Student: The target is a DNA-binding CsgD family transcriptional regulator from Herbiconiux, possibly just one domain of it: MVTTSVLVDDAYAGTVLLERSGCEPLPDVPGHELFDSGCPLLDTVRGRLIEGELHLTFLWPTGGAADSPQHVRVSYLASTEPPRSHRLGVVLLSPVRVDHGLTHREFEVLGLLVDGCSNQQIAEGLVVTPRTVATHVEHILVKLASPTRTHAAVLAHREGLYVPAASGSRAV

The starting minibinder is: SPIKKVELYRTDDMFIYARLDENGRMLVVVENYGADGEETFDFALPSIRYAIKNLPEIKRELLQ

Predicted starting complex, target first:
Amino acid sequence: MVTTSVLVDDAYAGTVLLERSGCEPLPDVPGHELFDSGCPLLDTVRGRLIEGELHLTFLWPTGGAADSPQHVRVSYLASTEPPRSHRLGVVLLSPVRVDHGLTHREFEVLGLLVDGCSNQQIAEGLVVTPRTVATHVEHILVKLASPTRTHAAVLAHREGLYVPAASGSRAV
Amino acid sequence: SPIKKVELYRTDDMFIYARLDENGRMLVVVENYGADGEETFDFALPSIRYAIKNLPEIKRELLQ
Repeated sequence: MVTTSVLVDDAYAGTVLLERSGCEPLPDVPGHELFDSGCPLLDTVRGRLIEGELHLTFLWPTGGAADSPQHVRVSYLASTEPPRSHRLGVVLLSPVRVDHGLTHREFEVLGLLVDGCSNQQIAEGLVVTPRTVATHVEHILVKLASPTRTHAAVLAHREGLYVPAASGSRAV
Repeated sequence: SPIKKVELYRTDDMFIYARLDENGRMLVVVENYGADGEETFDFALPSIRYAIKNLPEIKRELLQ
């Protein structure tokens, strides 16, 4: 038995993700500019699925100031088997209800914590010092009311309270 | 206590239902017991669309 799920609550846009590229309309559900070929969102979802993540929920930045960023929630349901058809899954967009007041930089650090990165790896990826990373982690712990970085990472992953790291951010 | 579910679709090989997560948000869940992935997906799409379109009614039932 294989179980998959997708968050549909307050969903206001959605699409059917195609294996190679592009998407198809989900009937009676609006499209969105984030599904357009110029936006990396759908490629990010494809990449996470190829890496074997069957249940995805995460945040995607849409604007706002560095200290008060704006996001949408992305939720994804994949086929339970490797693709036998061109349709890989469904992607839905919904509002973000709670973001805990994290800054743009704090979301970047939290995403790398969810990926299991050390402070040294995060510092290298964001081109800052490990001391600066430790400061961001401390602020994240306070904002999430989490006693440890492991607790914060597990919470963020479980609730999809992170922004996925861009593949290019892992330089040197 | 048992998790409240609203059935959306069921066969011998699959069960699709709505439930609430621990934060009160609606999920559509697909349990696959032997259906192939294309067949499962063909029924998951209409179930997701139905849940989105009828969200207040389904959520009201889940909260009973």

Where do they meet?

Tutor: The binder's third strand pairs backbone to backbone with the target between V2 and D9. Its helix covers a hydrophobic patch that includes target V16, V90 and L92, flanked by target D9, R84 and R87. Every structure and binding effect here is computed, not measured.

Student: Would changing the binder by E31->L/G37->N/I52->S leave predicted binding unaffected?

Tutor: No, it would drop sharply, and no reliable pose emerges. Binder E31 lay against target M1, G37 hydrogen-bonded through its backbone to target E81, and I52 packed against target V8, A11 and L92. A small polar serine probably covers that patch poorly.

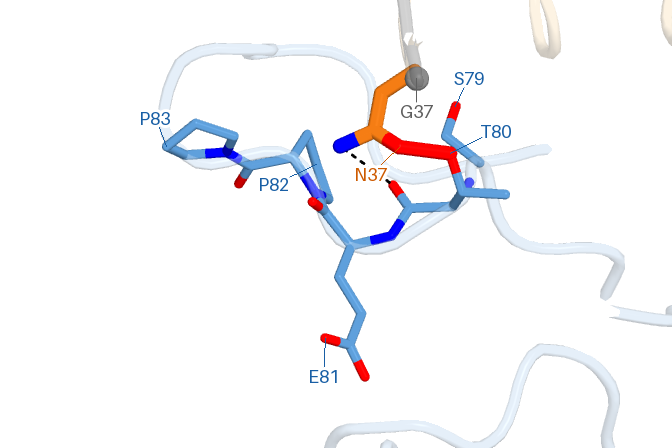
G37->N near target T80, E81 and P82, with old side chains gray, new ones orange and target residues blue. Each close-up shows one of several predicted models, with close polar atoms joined by dashes; the text follows the consensus of the predictions, so the two can differ.

Student: Does E22->I/G24->L strengthen the predicted hold?

Tutor: No, it gets far weaker, without a dependable pose. Binder E22 sat near the like-charged target E159, and G24 had no steady contact. Leucine may not fit where glycine did, but the contacts don't explain it.

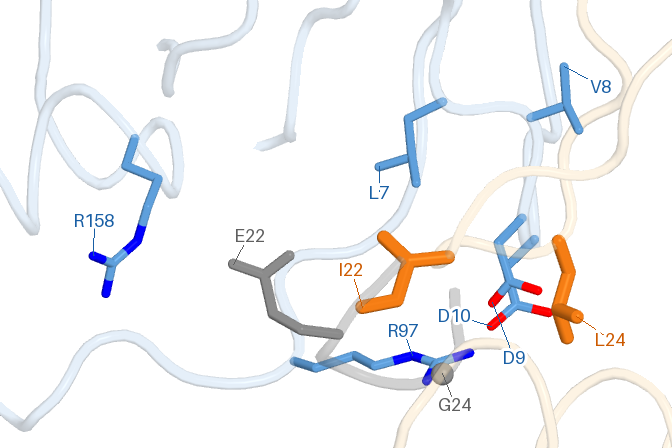
E22->I/G24->L overlaid on the earlier pose, near target D9, R97 and R158.

Student: Is N32->V/R49->N deleterious in the model?

Tutor: Yes, severely, leaving the pose uncertain. Binder N32 paired with target V2 and hydrogen-bonded to T80, while binder R49 reached the backbone of target P27. Valine has no polar side chain, and asparagine has less reach.

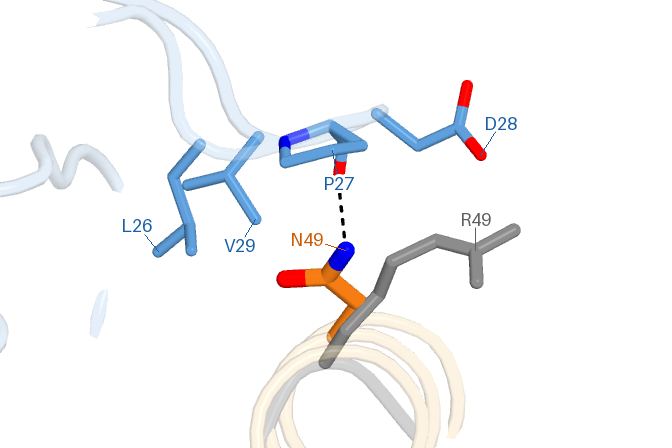
R49->N beside target L26, P27 and V29.

Student: Is it true that N23->L/R49->V would leave modelled binding unaffected?

Tutor: No, it would rise, making this the best design so far. Binder L23 rests against target E159, which asparagine only grazed, and binder R25 gains a hydrogen bond to that residue's backbone. Binder V49 trades target P27 for L26 and V29, nonpolar neighbours that plausibly suit valine.

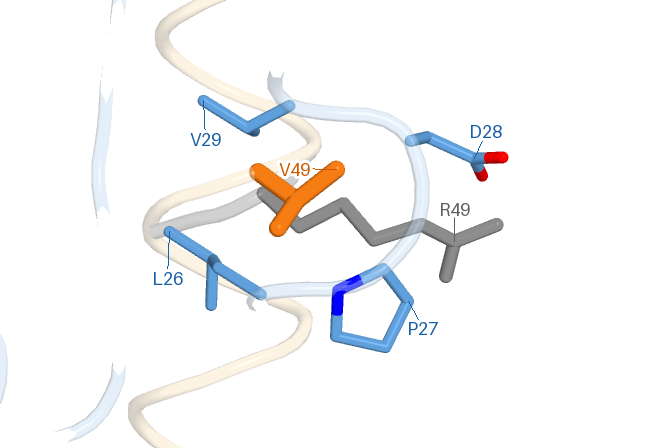
R49->V beside target L26, P27 and V29.

Student: Does R25->K/D36->E tighten predicted binding?

Tutor: No, it weakens. Lysine keeps target D9 but loses arginine's contact with target L7 and its hydrogen bond to E159, so charge alone seems insufficient. Binder position 36 goes from marginal contact to nothing steady.

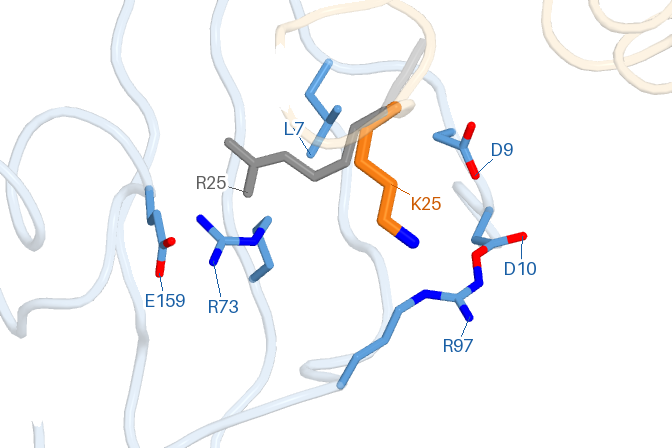
R25->K among target L7, D9 and E159.

Student: Is V29->H/V30->Y/F41->M expected to be deleterious?

Tutor: Yes, strongly. Binder H29 and Y30 both touch target T4, but M41 has no stable partner, whereas phenylalanine packed against target V16, L77, S79, R87, G89 and V90. The grip on target E159 goes too, suggesting a shifted binder.

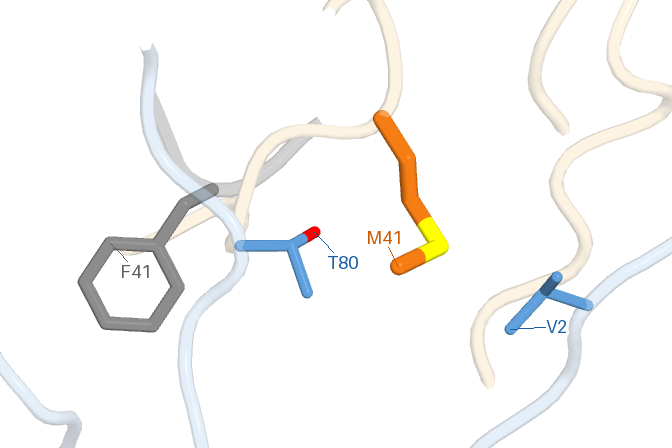
F41->M near target V2 and T80, with the old binder overlaid on the new pose.

Student: Would D21->I/V29->N leave computed binding unaffected?

Tutor: No, it would fall steeply, with no trustworthy pose. Binder D21 only brushed target L7, and binder V29 packed against target S5. Asparagine favors strands less than valine, which might unsettle the pairing.

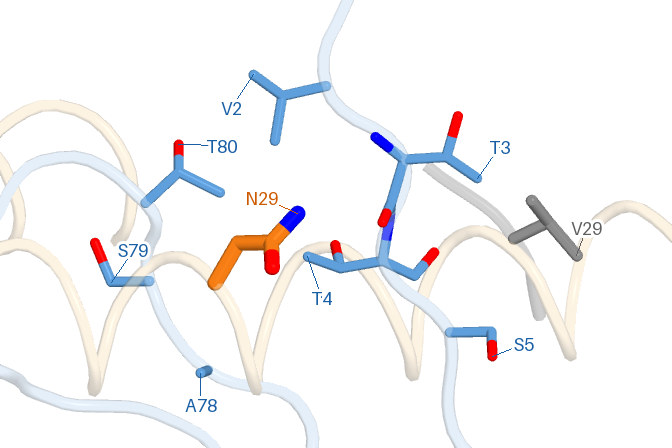
V29->N overlaid on the earlier pose, near target T3, T4 and S5.

Student: Does L23->N/L27->V/V49->R strengthen the modelled hold?

Tutor: No, it becomes much weaker. Binder V27 adds target V6 and R49 regains target P27, but the contacts with target E159 fade and binder K53 loses its salt bridge to target D28. Undoing both earlier changes probably contributes.

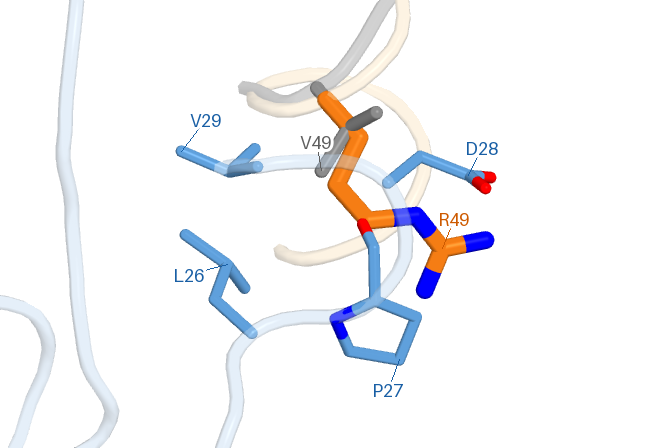
V49->R beside target L26, P27 and D28.

Student: Is L23->R/L27->W/I48->L deleterious in the predictions?

Tutor: Yes, badly, despite new salt bridges to target E159 and tryptophan spreading across target S5, V6, L7 and H55. Binder position 48 swaps target V6 and L92 for V90, while binder L45 loses target V16 and V90. Poorer helix seating may outweigh the gains.

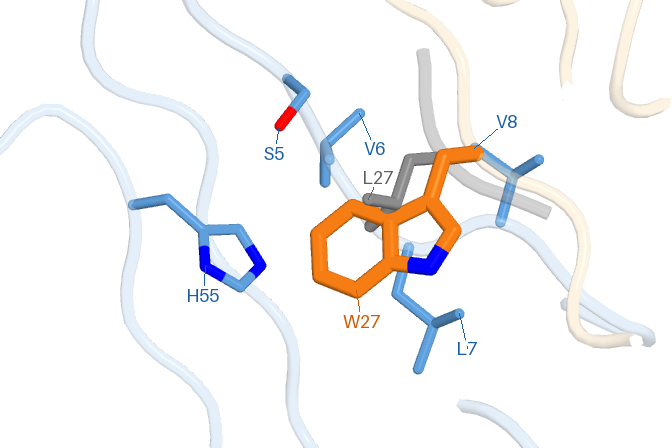
L27->W against target S5, V6, L7 and H55.

Student: Would E38->Q/F41->R leave predicted binding unaffected?

Tutor: No, it would drop a long way. Neutral glutamine gives up binder E38's salt bridge to target R84, and binder R41 leaves phenylalanine's pocket. A positive charge probably suits neither the nonpolar residues there nor target R87.

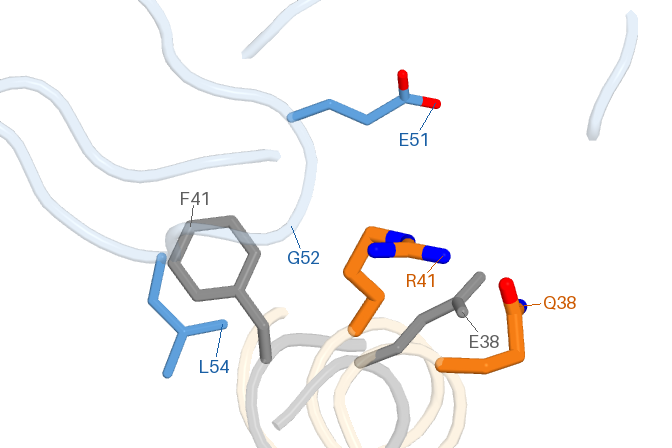
E38->Q/F41->R near target E51, G52 and L54, with the old binder overlaid on the new pose.

Student: Does V30->A/L55->M strengthen computed binding?

Tutor: No, it gets far weaker. Binder A30 still pairs with target T4, and M55 extends from target D9 to V8 and D10. However, contacts with target M1, V16 and E81 vanish, perhaps because alanine supports the strand less well.

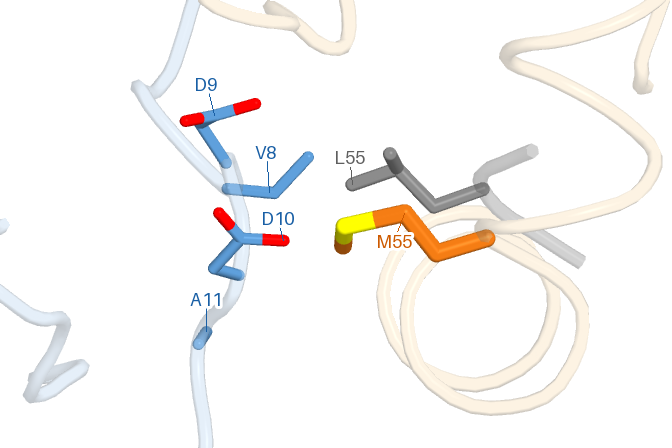
L55->M beside target V8, D9 and D10.

Student: Is E31->S/L45->Y/K53->R predicted to be deleterious?

Tutor: Yes, heavily, and no clear pose remains. Binder E31 touched target M1, and K53 formed a salt bridge with target D28. Binder L45 sat against target V16 and V90, where tyrosine may be too bulky.

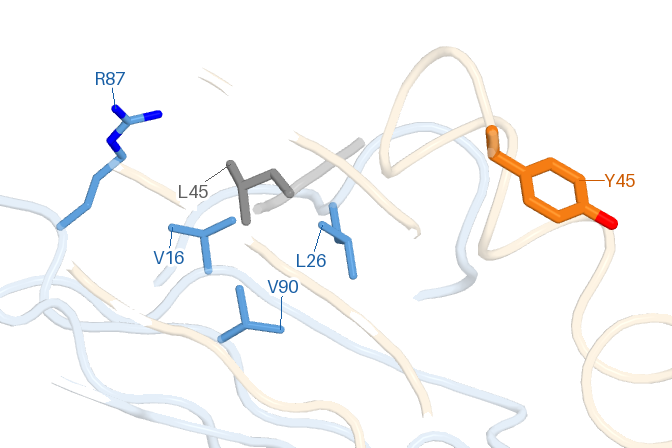
L45->Y overlaid on the earlier pose, near target V16, L26 and V90.

Student: Is it true that E38->D/F41->L/L55->E would leave modelled binding unaffected?

Tutor: No, it would rise, and this becomes the best design so far. The shorter binder D38 hydrogen-bonds to the target's R84 and S85 backbone and S85 side chain, and forms a salt bridge with R87. Binder L41 keeps target S79, R87 and G89. Binder E55 bonds to target D10's backbone despite the acidic surroundings. The loop network is an appealing explanation, but no variant isolates it.

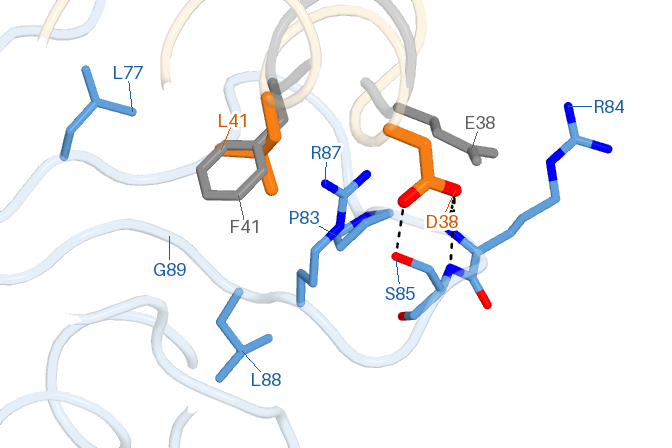
E38->D/F41->L against target R84, S85, R87 and G89.

Student: Does L45->M/K53->H strengthen the predicted hold?

Tutor: No, it stays roughly where it was, so neither change is kept. Binder M45 retains target V16 and L26 but loses V90. Binder H53 replaces the salt bridge to target D28 with packing and a hydrogen bond to its backbone, possibly an even trade.

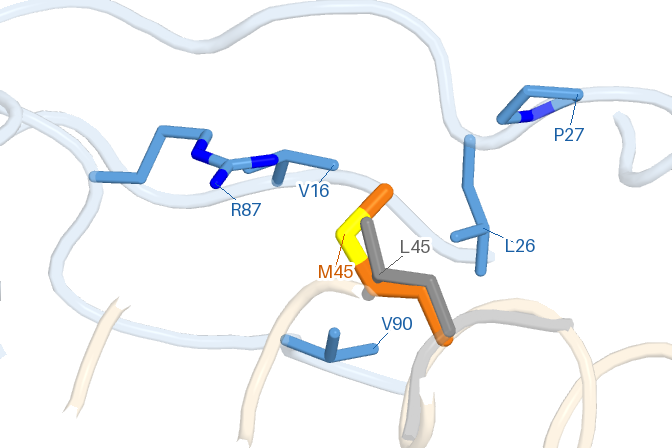
L45->M among target V16, L26 and V90.

Student: Is I52->F/E55->F deleterious in the model?

Tutor: Yes. Binder F52 leaves target V8 and L92 for Y12, A13 and P30, and F55 loses the hydrogen bond to target D10. Binder D38 also loses its bonds to the target loop's backbone, so the rings may displace the helix.

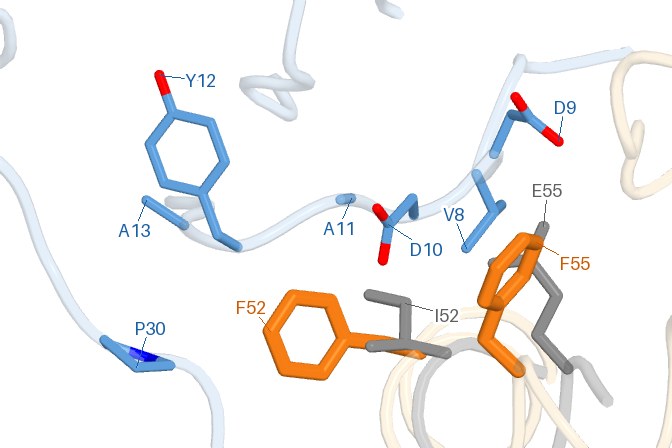
I52->F/E55->F near target V8, D10, A11 and Y12.

Student: Would L27->I/L45->I leave computed binding unaffected?

Tutor: No, it would rise, and this is now the best design so far. Binder I27 touches target V6 as well as L7, while I45 keeps target V16 and V90 but releases L26. Binder M26 and K59 regain polar contacts with target D9. Isoleucine's branching suits strands and may improve the fit.

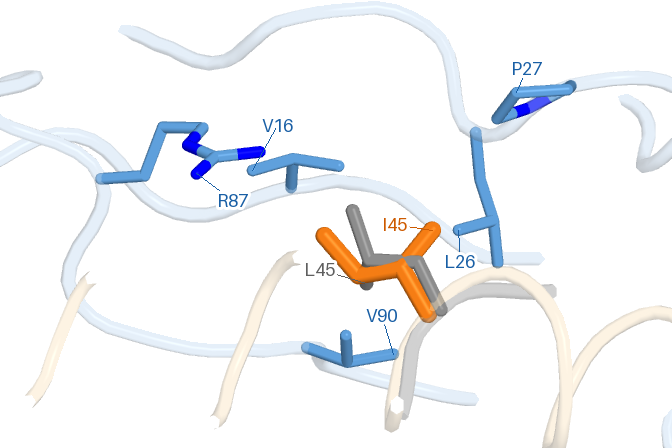
L45->I among target V16, L26 and V90.

Student: Does I27->L/E31->R/N32->R strengthen modelled binding?

Tutor: No, it weakens. Binder L27 loses target V6, R31 moves from target M1 to T3, and R32 stays paired with target V2. Binder D38 again loses its bonds to the target loop's backbone, which may contribute.

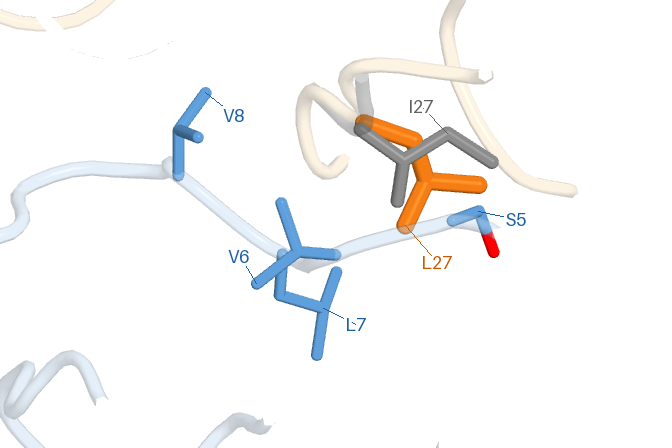
I27->L beside target V6 and L7.

Student: Is R25->N/V28->N/D38->W expected to be deleterious?

Tutor: Yes, severely, with no credible pose. Binder R25 reached target L7, D9 and E159, and V28 paired with target V6 while packing against V8. Asparagine is shorter than the first and more polar than the second, and tryptophan cannot reproduce binder D38's hydrogen-bond network.

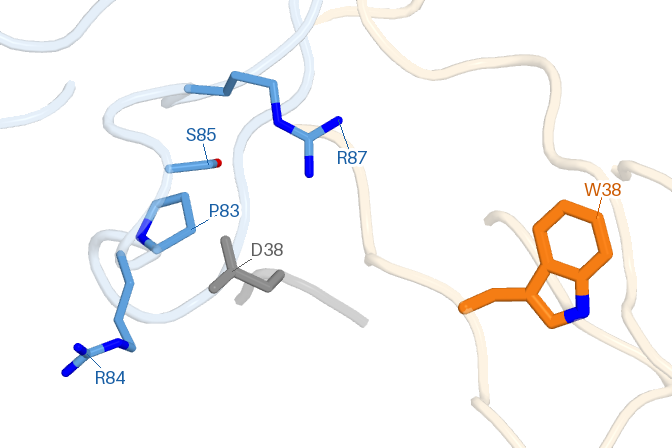
D38->W overlaid on the earlier pose, near target P83, R84 and S85.

Student: Would I27->N/E55->K leave predicted binding unaffected?

Tutor: Yes, essentially, so neither is kept. Binder N27 still touches target V6 and L7 and hydrogen-bonds to L7's backbone. Binder K55 exchanges a hydrogen bond to target D10 for salt bridges with D9 and D10. The better charge match brings no net predicted gain, though the changes could offset each other.

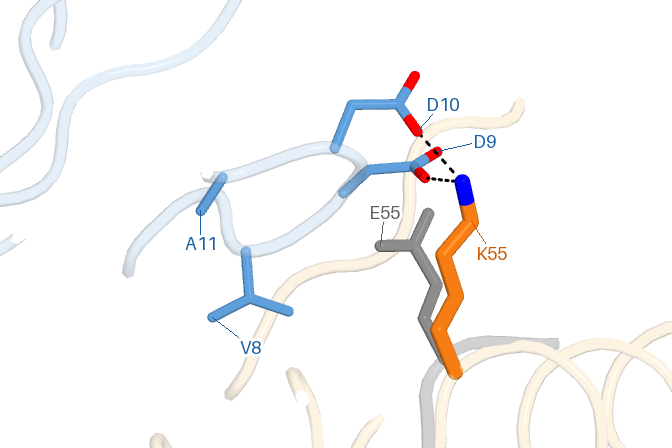
E55->K beside target D9 and D10.

Student: Which design is best overall?

Tutor: The one carrying N23->L/L27->I/E38->D/F41->L/L45->I/R49->V/L55->E. It is predicted to bind far better than the start, with a confidently modelled interface: SPIKKVELYRTDDMFIYARLDELGRMIVVVENYGADGDETLDFAIPSIVYAIKNEPEIKRELLQ

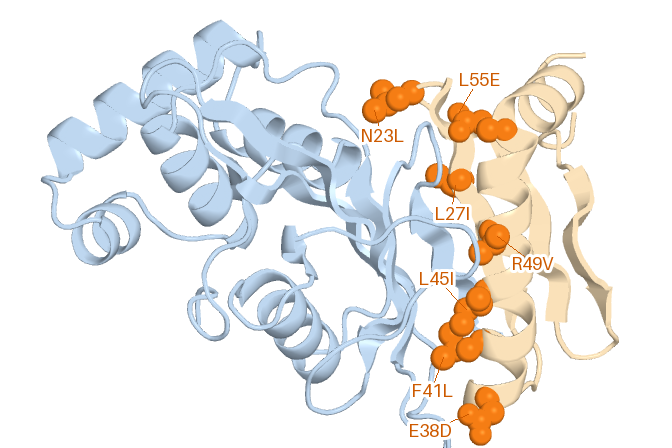
The final complex, with the target pale blue, the binder pale orange and side chains differing from the start as orange spheres.

Student: So what does this target want from a binder?

Tutor: The predictions favor a strand whose positions 26, 28, 30 and 32 pair with the target between V2 and D9, with valines retained at 28 to 30. On the helix, they favor medium aliphatic side chains: binder L41, I45, I48, V49 and I52, covering target V6, V8, V16, L26, G89, V90 and L92. Around the edges, they favor binder L23 and R25 at target E159, binder D38 and D42 at the target's P83 to R87 loop, and binder lysines 53 and 59 at target D28 and D9. Binder positions 27 and 55 appear more tolerant, accepting asparagine and lysine together.

The predictions argue against charge at binder position 41, larger rings at 27, 38, 45 or 52, and losing the valines of the paired strand. Since the changes always come in groups, each preference remains an inference.